# Side-chain swaps in a minibinder against a DUF1330 protein

The target is a DUF1330 domain-containing protein from Actinomycetes, or possibly one domain of it: MTAPAYAIAYLTEIRIGDEIKEYIRRIDSTVDAFGGHFVIHGGDLTAMEGEWPGDIIMIAFPSKALALEWYASPEYQDILALRTEHSEGIAAIVEGVPAGYRAVAKLDQLPA

The starting design is an 80-residue minibinder: SAETEELRWRLARSGRYFLDAARELLALHRRGEPIRKYVLLVKIYLEIFQDIRDASTDPGIRRTAQQYIDKARRTLAAVQ

Here is the predicted structure of the unmutated complex.
Amino acid sequence: MTAPAYAIAYLTEIRIGDEIKEYIRRIDSTVDAFGGHFVIHGGDLTAMEGEWPGDIIMIAFPSKALALEWYASPEYQDILALRTEHSEGIAAIVEGVPAGYRAVAKLDQLPA
Amino acid sequence: SAETEELRWRLARSGRYFLDAARELLALHRRGEPIRKYVLLVKIYLEIFQDIRDASTDPGIRRTAQQYIDKARRTLAAVQ
Repeated sequence: MTAPAYAIAYLTEIRIGDEIKEYIRRIDSTVDAFGGHFVIHGGDLTAMEGEWPGDIIMIAFPSKALALEWYASPEYQDILALRTEHSEGIAAIVEGVPAGYRAVAKLDQLPA
Repeated sequence: SAETEELRWRLARSGRYFLDAARELLALHRRGEPIRKYVLLVKIYLEIFQDIRDASTDPGIRRTAQQYIDKARRTLAAVQ
């Protein structure tokens, strides 16, 4: 079993129009094809530290490889500009942790 | 096994998409058109094929993935 992975976007400006609506209509089938599912889609954000004027979007995938396959797929690439040309923000794909992970395990990776 | 057949299917799918992206990258480069999107795509496929190679002990899967890795590297070198 591989660790899950997450496609994360932080969008500070979203111009809601036909293009963003079309992206929303079409993205589910692209994600489904690679075993992904949404876990955050612009949910209500309370800033605890610093400024957080944007929205978070997060899609979970069974592995980082599948998240990368999704992002690079023709199906997703065909709709990507509908979002990127009508919003401002950043995006990345990041590997998660395995089941049972505890934060103290991080100490083994830190310098003495 | 079912896991090996899954990797074989994913390798075939990603291989086809990669070959199309590599072809388009080289064509855009020859025309002097912007290539950043396709350079990124080929780099992503390179990572995918490395993952598939490392996830499998099947000699056929490993050989095919390595062939795609080598082609991705040559393609990126050709547009620098």

The site is a mostly helical patch of the target, running from Ser63 to Gln77 and joined by Ala33 and Phe34. From the binder's first helix, Arg10 and Arg13 form salt bridges with target Glu69 while resting against Leu66 and Phe34, respectively, and Tyr17 lies on Pro74. From its second helix, Leu41, Ile44, Tyr45 and Ile48 cover the surface around target Leu68 and Ala72. Further along that helix, Glu47 pairs with target Lys64, and Asp51 sits against target Ala65.

All structures and changes in binding described here come from computation, not measurement. Each mutant is made from, and compared with, the best design so far, called the current lead. Swaps always refer to binder residues.

## 1. Arg10→Lys + Arg13→His

The predicted outcome of Arg10→Lys + Arg13→His is a large loss of affinity. In the current lead, both arginines pair with target Glu69. Lysine keeps the charge but lacks the broad guanidinium group, while histidine is shorter and mostly neutral. The mutant has no reliable bound structure, so a weakened hold on Glu69 is only an inference, and the blame cannot be divided.

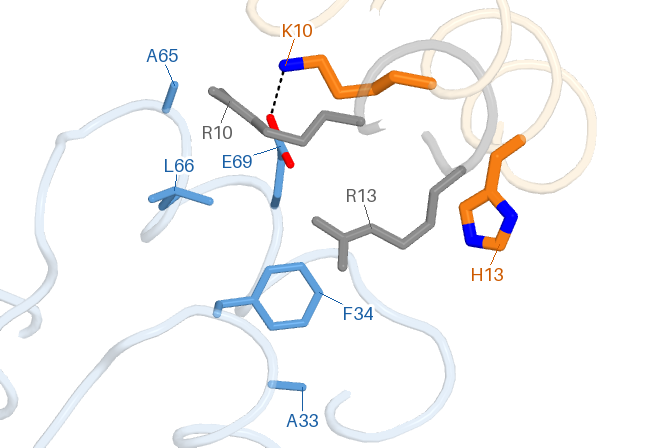
Arg10→Lys + Arg13→His near target Phe34, Leu66 and Glu69, with old side chains in gray, new ones in orange and target residues in blue. These views use one predicted model apiece and draw its polar contacts as dashes; the discussion ignores those that don't recur across predictions.

## 2. Tyr17→Met + Leu41→His

As modelled, Tyr17→Met + Leu41→His is a large loss for binding. Tyr17 ordinarily rests on target Pro74, and Leu41 on Ala72 and Gln77. The swaps replace a flat ring with a flexible chain and an aliphatic group with a polar ring. Either could loosen this end of the interface, but the mutant cannot be placed on the target with enough certainty to tell.

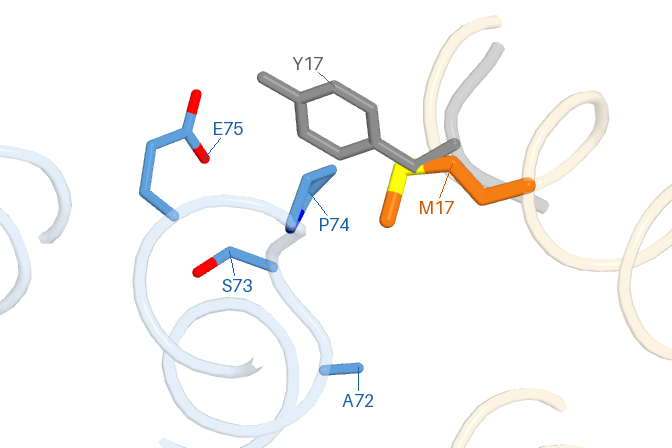
Tyr17→Met beside target Ala72, Ser73, Pro74 and Glu75.

## 3. Tyr45→Phe

For Tyr45→Phe, the computed verdict is a loss. The ring still lies against target Ala72, but without a hydroxyl it cannot hydrogen-bond to that residue's backbone. Binder Ile44 also slips off Ala72, while Tyr17 picks up a contact with target Ser73. The hydroxyl probably helps hold the second helix in position, which packing by the ring alone does less well.

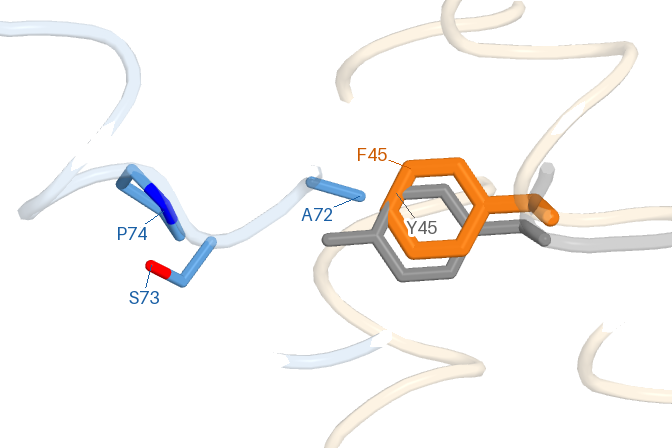
Tyr45→Phe beside target Ala72, Ser73 and Pro74.

## 4. Arg13→Phe + Tyr17→Trp

What Arg13→Phe + Tyr17→Trp does to predicted binding is weaken it sharply. Phenylalanine might seem a natural partner for target Phe34, but it cannot replace the salt bridge from Arg13 to Glu69. Tryptophan also needs more room than the tyrosine lying on Pro74. No dependable pose emerges, leaving lost charge and added bulk as possible causes.

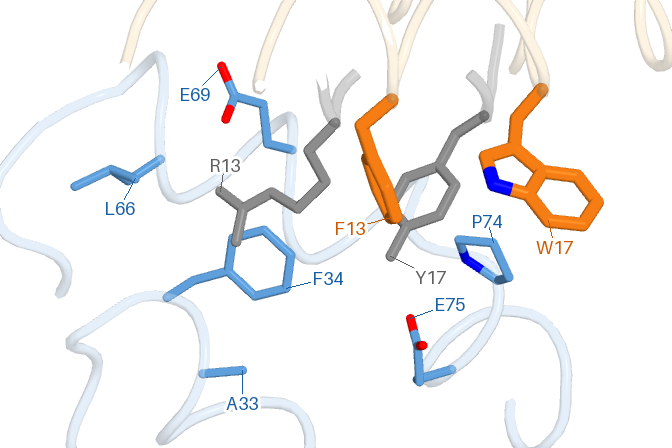
Arg13→Phe + Tyr17→Trp with target Phe34, Glu69, Pro74 and nearby residues.

## 5. Glu6→Asp + Ala21→Asn

With Glu6→Asp + Ala21→Asn, the prediction is a gain of affinity, and this mutant becomes the current lead. Neither first-helix position keeps steady contact with the target, before or after. The visible difference is that binder Arg10 now packs against target Glu69 as well as pairing with its charge. The swaps may settle the arginine indirectly, but the contacts do not show how, or which swap matters.

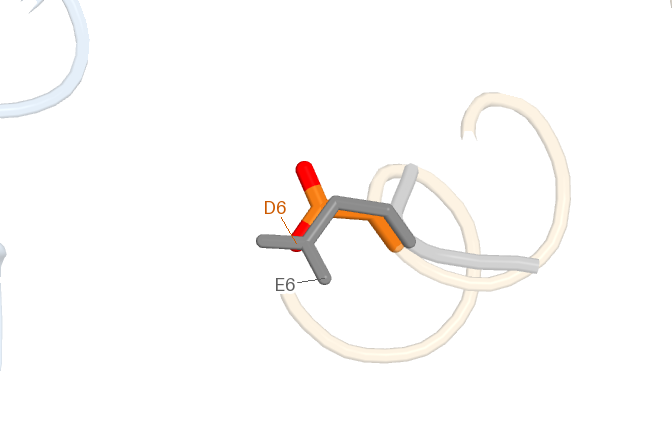
Glu6→Asp, with no target residue close enough to be drawn.

## 6. Arg10→Phe + Glu47→Gln

In the model, Arg10→Phe + Glu47→Gln is a heavy loss for binding. Phe10 lies against target Ala65, Leu66 and Glu69, and Gln47 stays on Leu68, so both positions still pack. Their salt bridges, to Glu69 and Lys64 respectively, are gone. A new hydrogen bond from binder Ser14 to Glu69 does not make up the difference, which suggests that filling the space is a poor substitute for matching the charge.

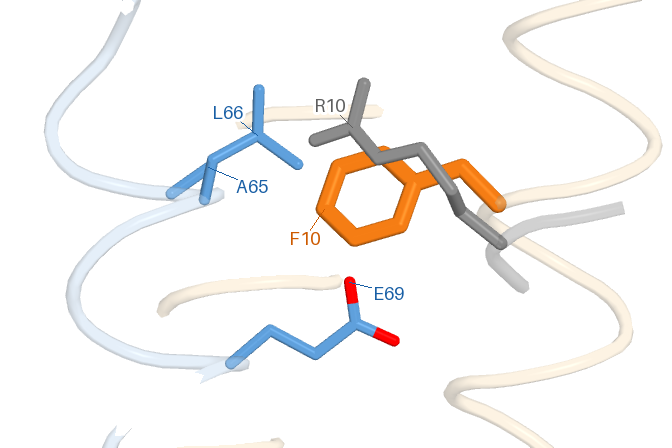
Arg10→Phe against target Ala65, Leu66 and Glu69.

## 7. Leu40→Phe + Ile44→Val

The computed verdict on Leu40→Phe + Ile44→Val is neutral. The smaller Val44 keeps target Leu68 and Ala72 but no longer reaches Tyr71. Phe40 now meets Tyr71, from a position where leucine made no lasting contact. One swap may compensate for the other, or both may matter little. Neither is carried forward.

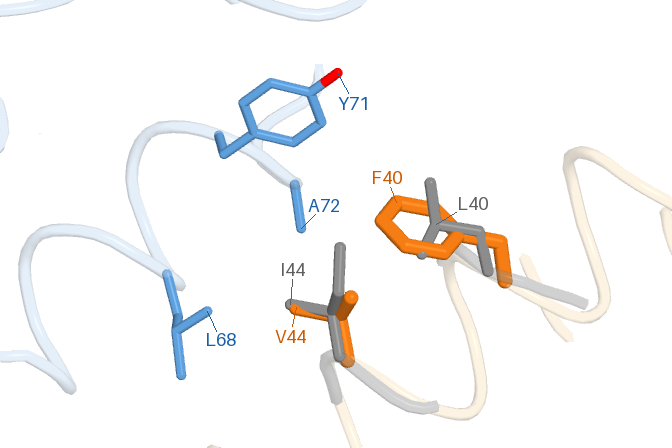
Leu40→Phe + Ile44→Val around target Leu68, Tyr71 and Ala72.

## 8. Arg10→Ile + Leu40→Lys

The effect of Arg10→Ile + Leu40→Lys is to weaken predicted binding greatly. Ile10 still touches target Leu66 but gives up both the packing and the salt bridge with Glu69. Binder Arg13 now packs against that glutamate and Ser14 hydrogen-bonds to it, while Lys40 forms a hydrogen bond to target Tyr71. The missing charge at position 10 is the likelier cause, although a cost from Lys40 cannot be excluded.

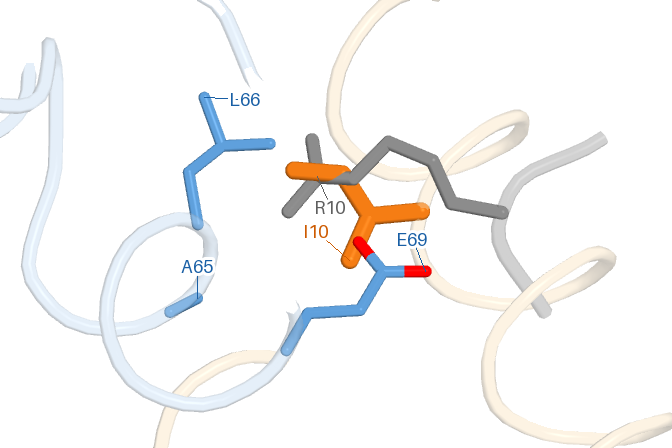
Arg10→Ile facing target Ala65, Leu66 and Glu69.

## 9. Arg10→Gln + Tyr45→Phe

For Arg10→Gln + Tyr45→Phe, the predicted outcome is a large loss of affinity. Gln10 stays on target Leu66 and hydrogen-bonds to Glu69 and the backbone of Ala65. Phe45 again lacks the bond to the Ala72 backbone. Since that swap alone cost less in an earlier lead, glutamine probably adds to the damage, its neutral hydrogen bonds falling short of a salt bridge.

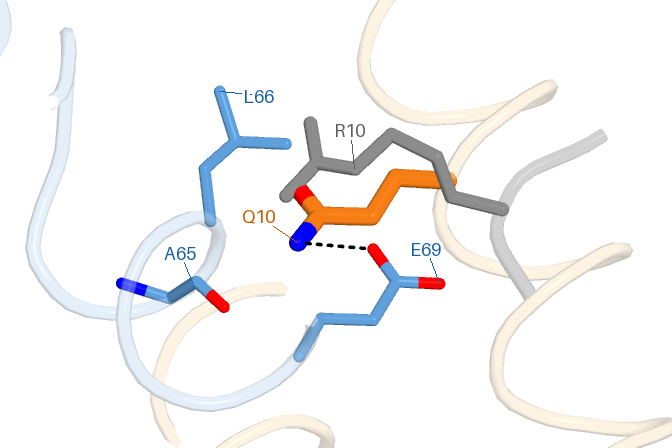
Arg10→Gln facing target Ala65, Leu66 and Glu69.

## 10. Leu26→Gln

As computed, Leu26→Gln makes little difference to binding. Neither side chain holds a contact with the target from this part of the first helix. The position appears to tolerate a polar residue without benefiting from it, and the current lead keeps its leucine.

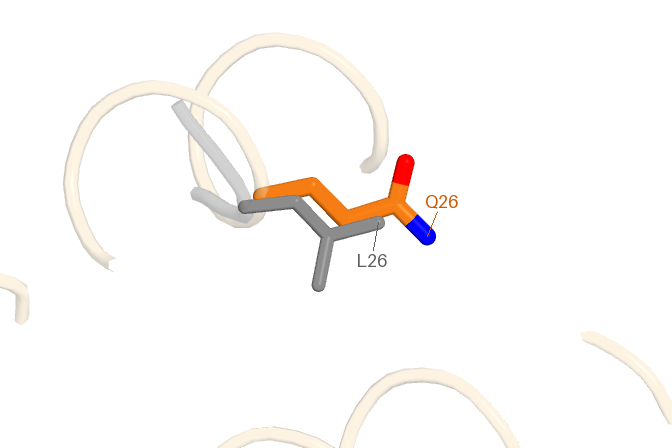
Leu26→Gln, with no target residue within drawing distance.

## 11. Arg13→Lys + Ile48→Met

The modelled verdict on Arg13→Lys + Ile48→Met is a large loss, conservative as both swaps look. In the current lead, Arg13 spans target Phe34 and Glu69, and Ile48 rests on Leu68 and Glu69. The mutant's binding mode is too uncertain to read contacts from. Lysine may lack the necessary reach and shape, or flexible methionine may fit less snugly than branched isoleucine.

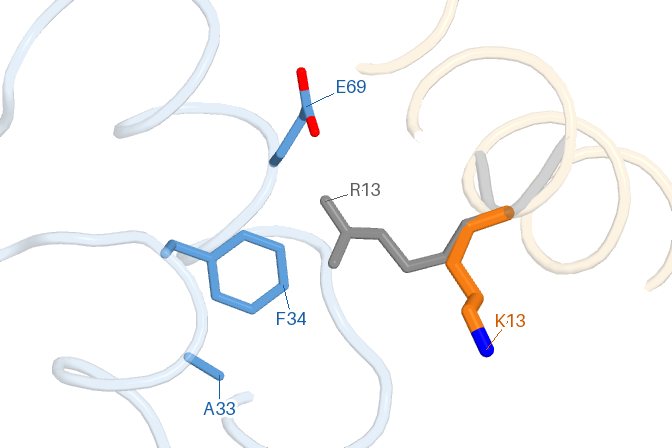
Arg13→Lys near target Ala33, Phe34 and Glu69, with the mutant laid onto the earlier design's pose.

## 12. Arg13→Asn

What Arg13→Asn does to predicted binding is weaken it severely. The short, neutral asparagine holds on to neither target Phe34 nor Glu69, and binder Ile44, on the other helix, loses touch with Ala72. This swap isolates position 13. Arginine probably suits it because one long side chain supplies both packing and charge, and its removal may also underlie the earlier losses involving this position.

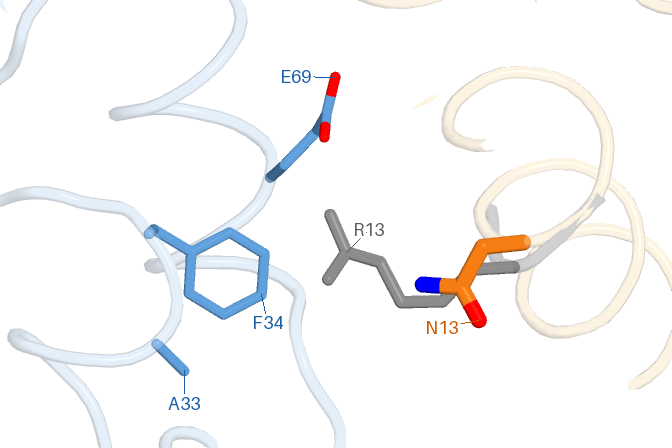
Arg13→Asn opposite target Ala33, Phe34 and Glu69.

## 13. His29→Arg + Ile52→Leu

The predicted outcome of His29→Arg + Ile52→Leu is a gain of affinity, and both swaps pass into the current lead. Position 29 has no steady contact with the target in either form, and Leu52 only grazes target Glu69, as isoleucine did. The contacts do not explain the gain. Both new residues generally favor helices more than those they replace, so a steadier binder is one possibility.

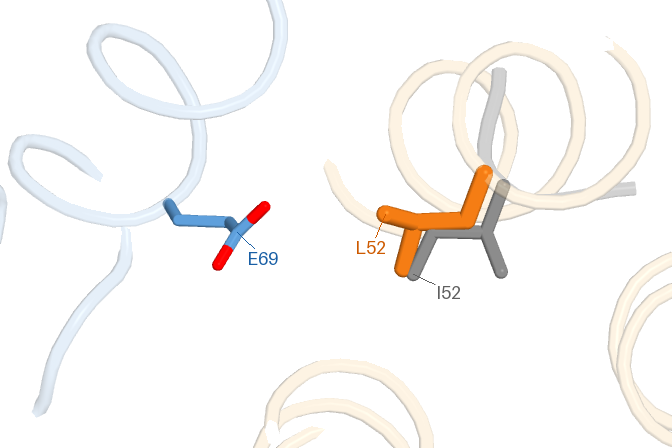
Ile52→Leu near target Glu69.

## 14. Tyr17→Phe

By prediction, Tyr17→Phe is a loss for binding. Phenylalanine still lies on target Pro74, as aromatic rings often do with proline, and no hydrogen bond is seen to break. The contacts therefore leave the result unexplained. The hydroxyl may suit the polar surroundings near target Glu75, but that is conjecture.

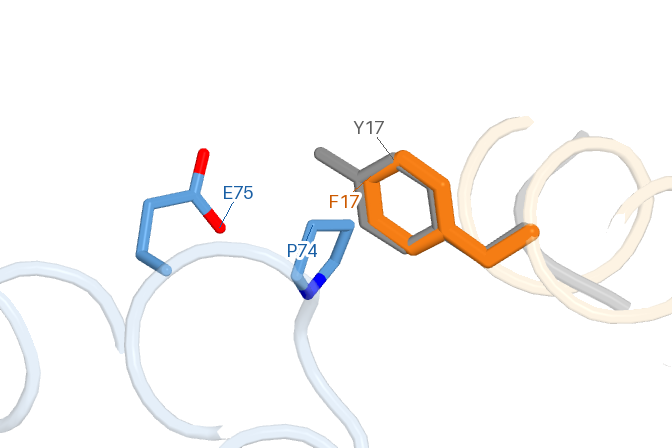
Tyr17→Phe beside target Pro74 and Glu75.

## 15. Glu47→Lys + Leu52→Val

For Glu47→Lys + Leu52→Val, the computed verdict is a large loss. Lys47 has no salt bridge to target Lys64 and only brushes Leu68. Val52 loses the faint contact with Glu69, and binder Asp51 comes away from target Ala65. Repulsion between the two lysines could be lifting this end of the helix, though valine, a poor helix former, may contribute.

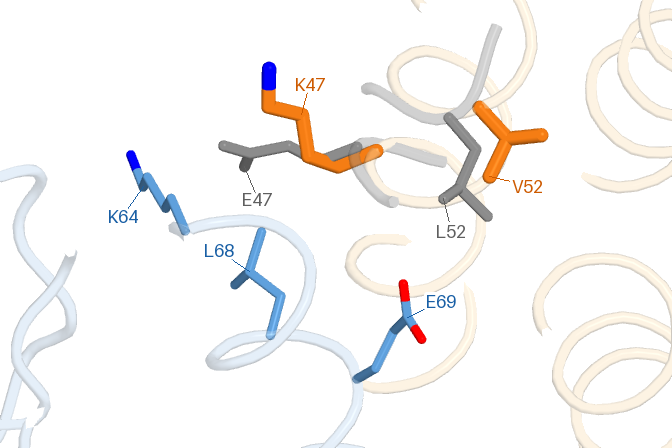
Glu47→Lys + Leu52→Val near target Lys64, Leu68 and Glu69.

## 16. Leu19→Glu

What Leu19→Glu does to predicted binding is leave it about as it is. Position 19 lies on the first helix, close in sequence to Tyr17, but neither leucine nor glutamate engages the target. The added charge presumably has no partner there to attract or repel, and the swap is not retained.

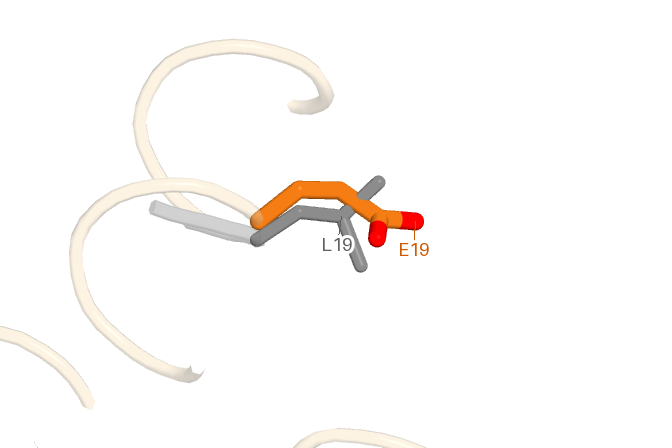
Leu19→Glu, with no target residue near enough to appear.

## 17. Tyr17→Phe + Glu47→His

With Tyr17→Phe + Glu47→His, the prediction is a large loss of affinity. Phe17 remains on target Pro74 and His47 on Leu68, but the salt bridge to Lys64 disappears. Tyr17→Phe alone costs less in the same lead, so histidine seems to deepen the loss. This agrees with the glutamine and lysine mutants at position 47, which also lack the negative charge.

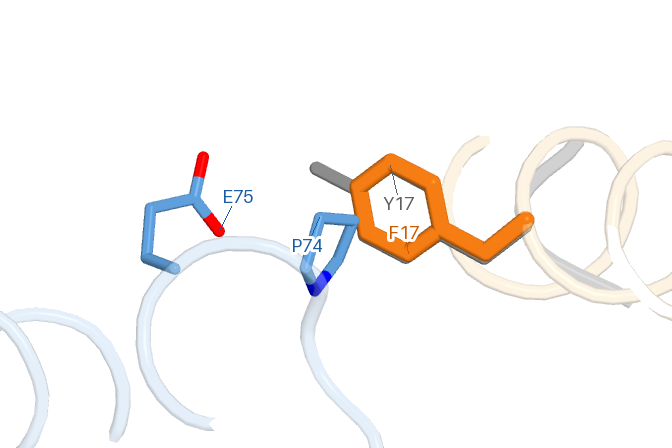
Tyr17→Phe next to target Pro74 and Glu75.

## 18. Asp51→Leu

As modelled, Asp51→Leu is a gain for binding, and the mutant becomes the current lead. Aspartate touches target Ala65 but forms no salt bridge with nearby Lys64. Leucine keeps the Ala65 contact and also packs against Lys64, which remains paired with binder Glu47. An alanine methyl group and the hydrocarbon stem of a lysine offer a nonpolar surface, which probably suits leucine better than a carboxylate.

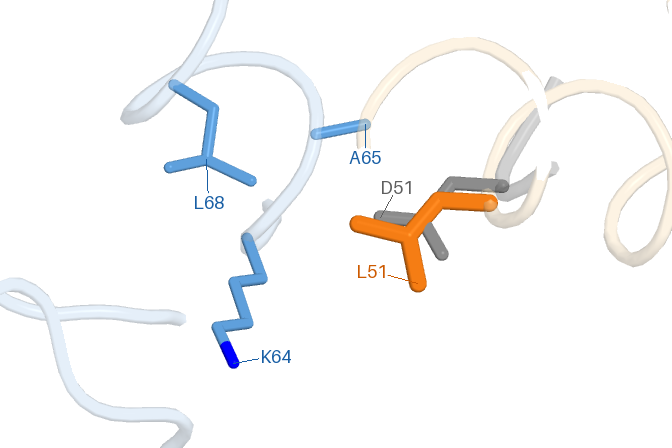
Asp51→Leu beside target Lys64, Ala65 and Leu68.

## The final design

The best design overall carries Glu6→Asp + Ala21→Asn + His29→Arg + Asp51→Leu + Ile52→Leu. It is predicted to bind far better than the starting design, and its interface is modelled with confidence.

Its sequence is: SAETEDLRWRLARSGRYFLDNARELLALRRRGEPIRKYVLLVKIYLEIFQLLRDASTDPGIRRTAQQYIDKARRTLAAVQ

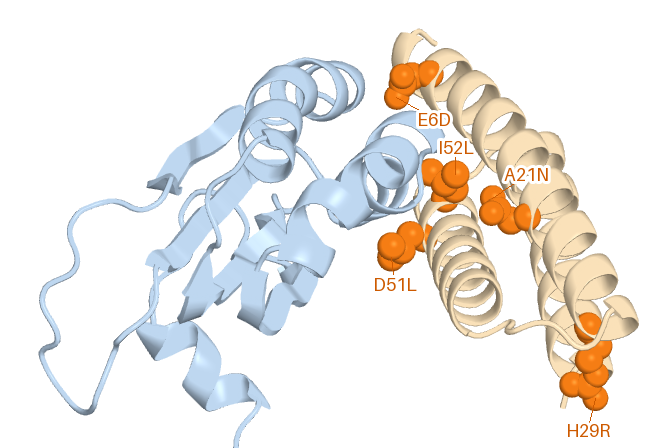
The final complex, with the target in pale blue, the binder in pale orange and side chains that differ from the start as orange spheres.

## What the target wants from a binder

The predictions favor arginines at binder positions 10 and 13 to meet target Glu69 while packing on Leu66 and Phe34, and a glutamate at 47 to meet Lys64. Every mutant that alters one of these residues fares far worse, although only Arg13 is tested alone. They also favor tyrosine over phenylalanine at 45, where the hydroxyl bonds to the Ala72 backbone, and at 17, over Pro74.

Nonpolar side chains complete the modelled interface. Leu41, Ile44 and Ile48 cover the surface around target Leu68 and Ala72, with valine tolerated at 44 when phenylalanine accompanies it at 40. Leucine at 51, against Lys64 and Ala65, is the one gain traceable to a single swap. The other retained swaps help in pairs for unclear reasons, and positions 19 and 26 appear indifferent to the polar residues tried.

The changes to avoid, by these predictions, are trading a salt bridge for packing or neutral hydrogen bonds, placing a positive charge opposite Lys64, removing either tyrosine hydroxyl, and assuming that lysine can stand in for arginine.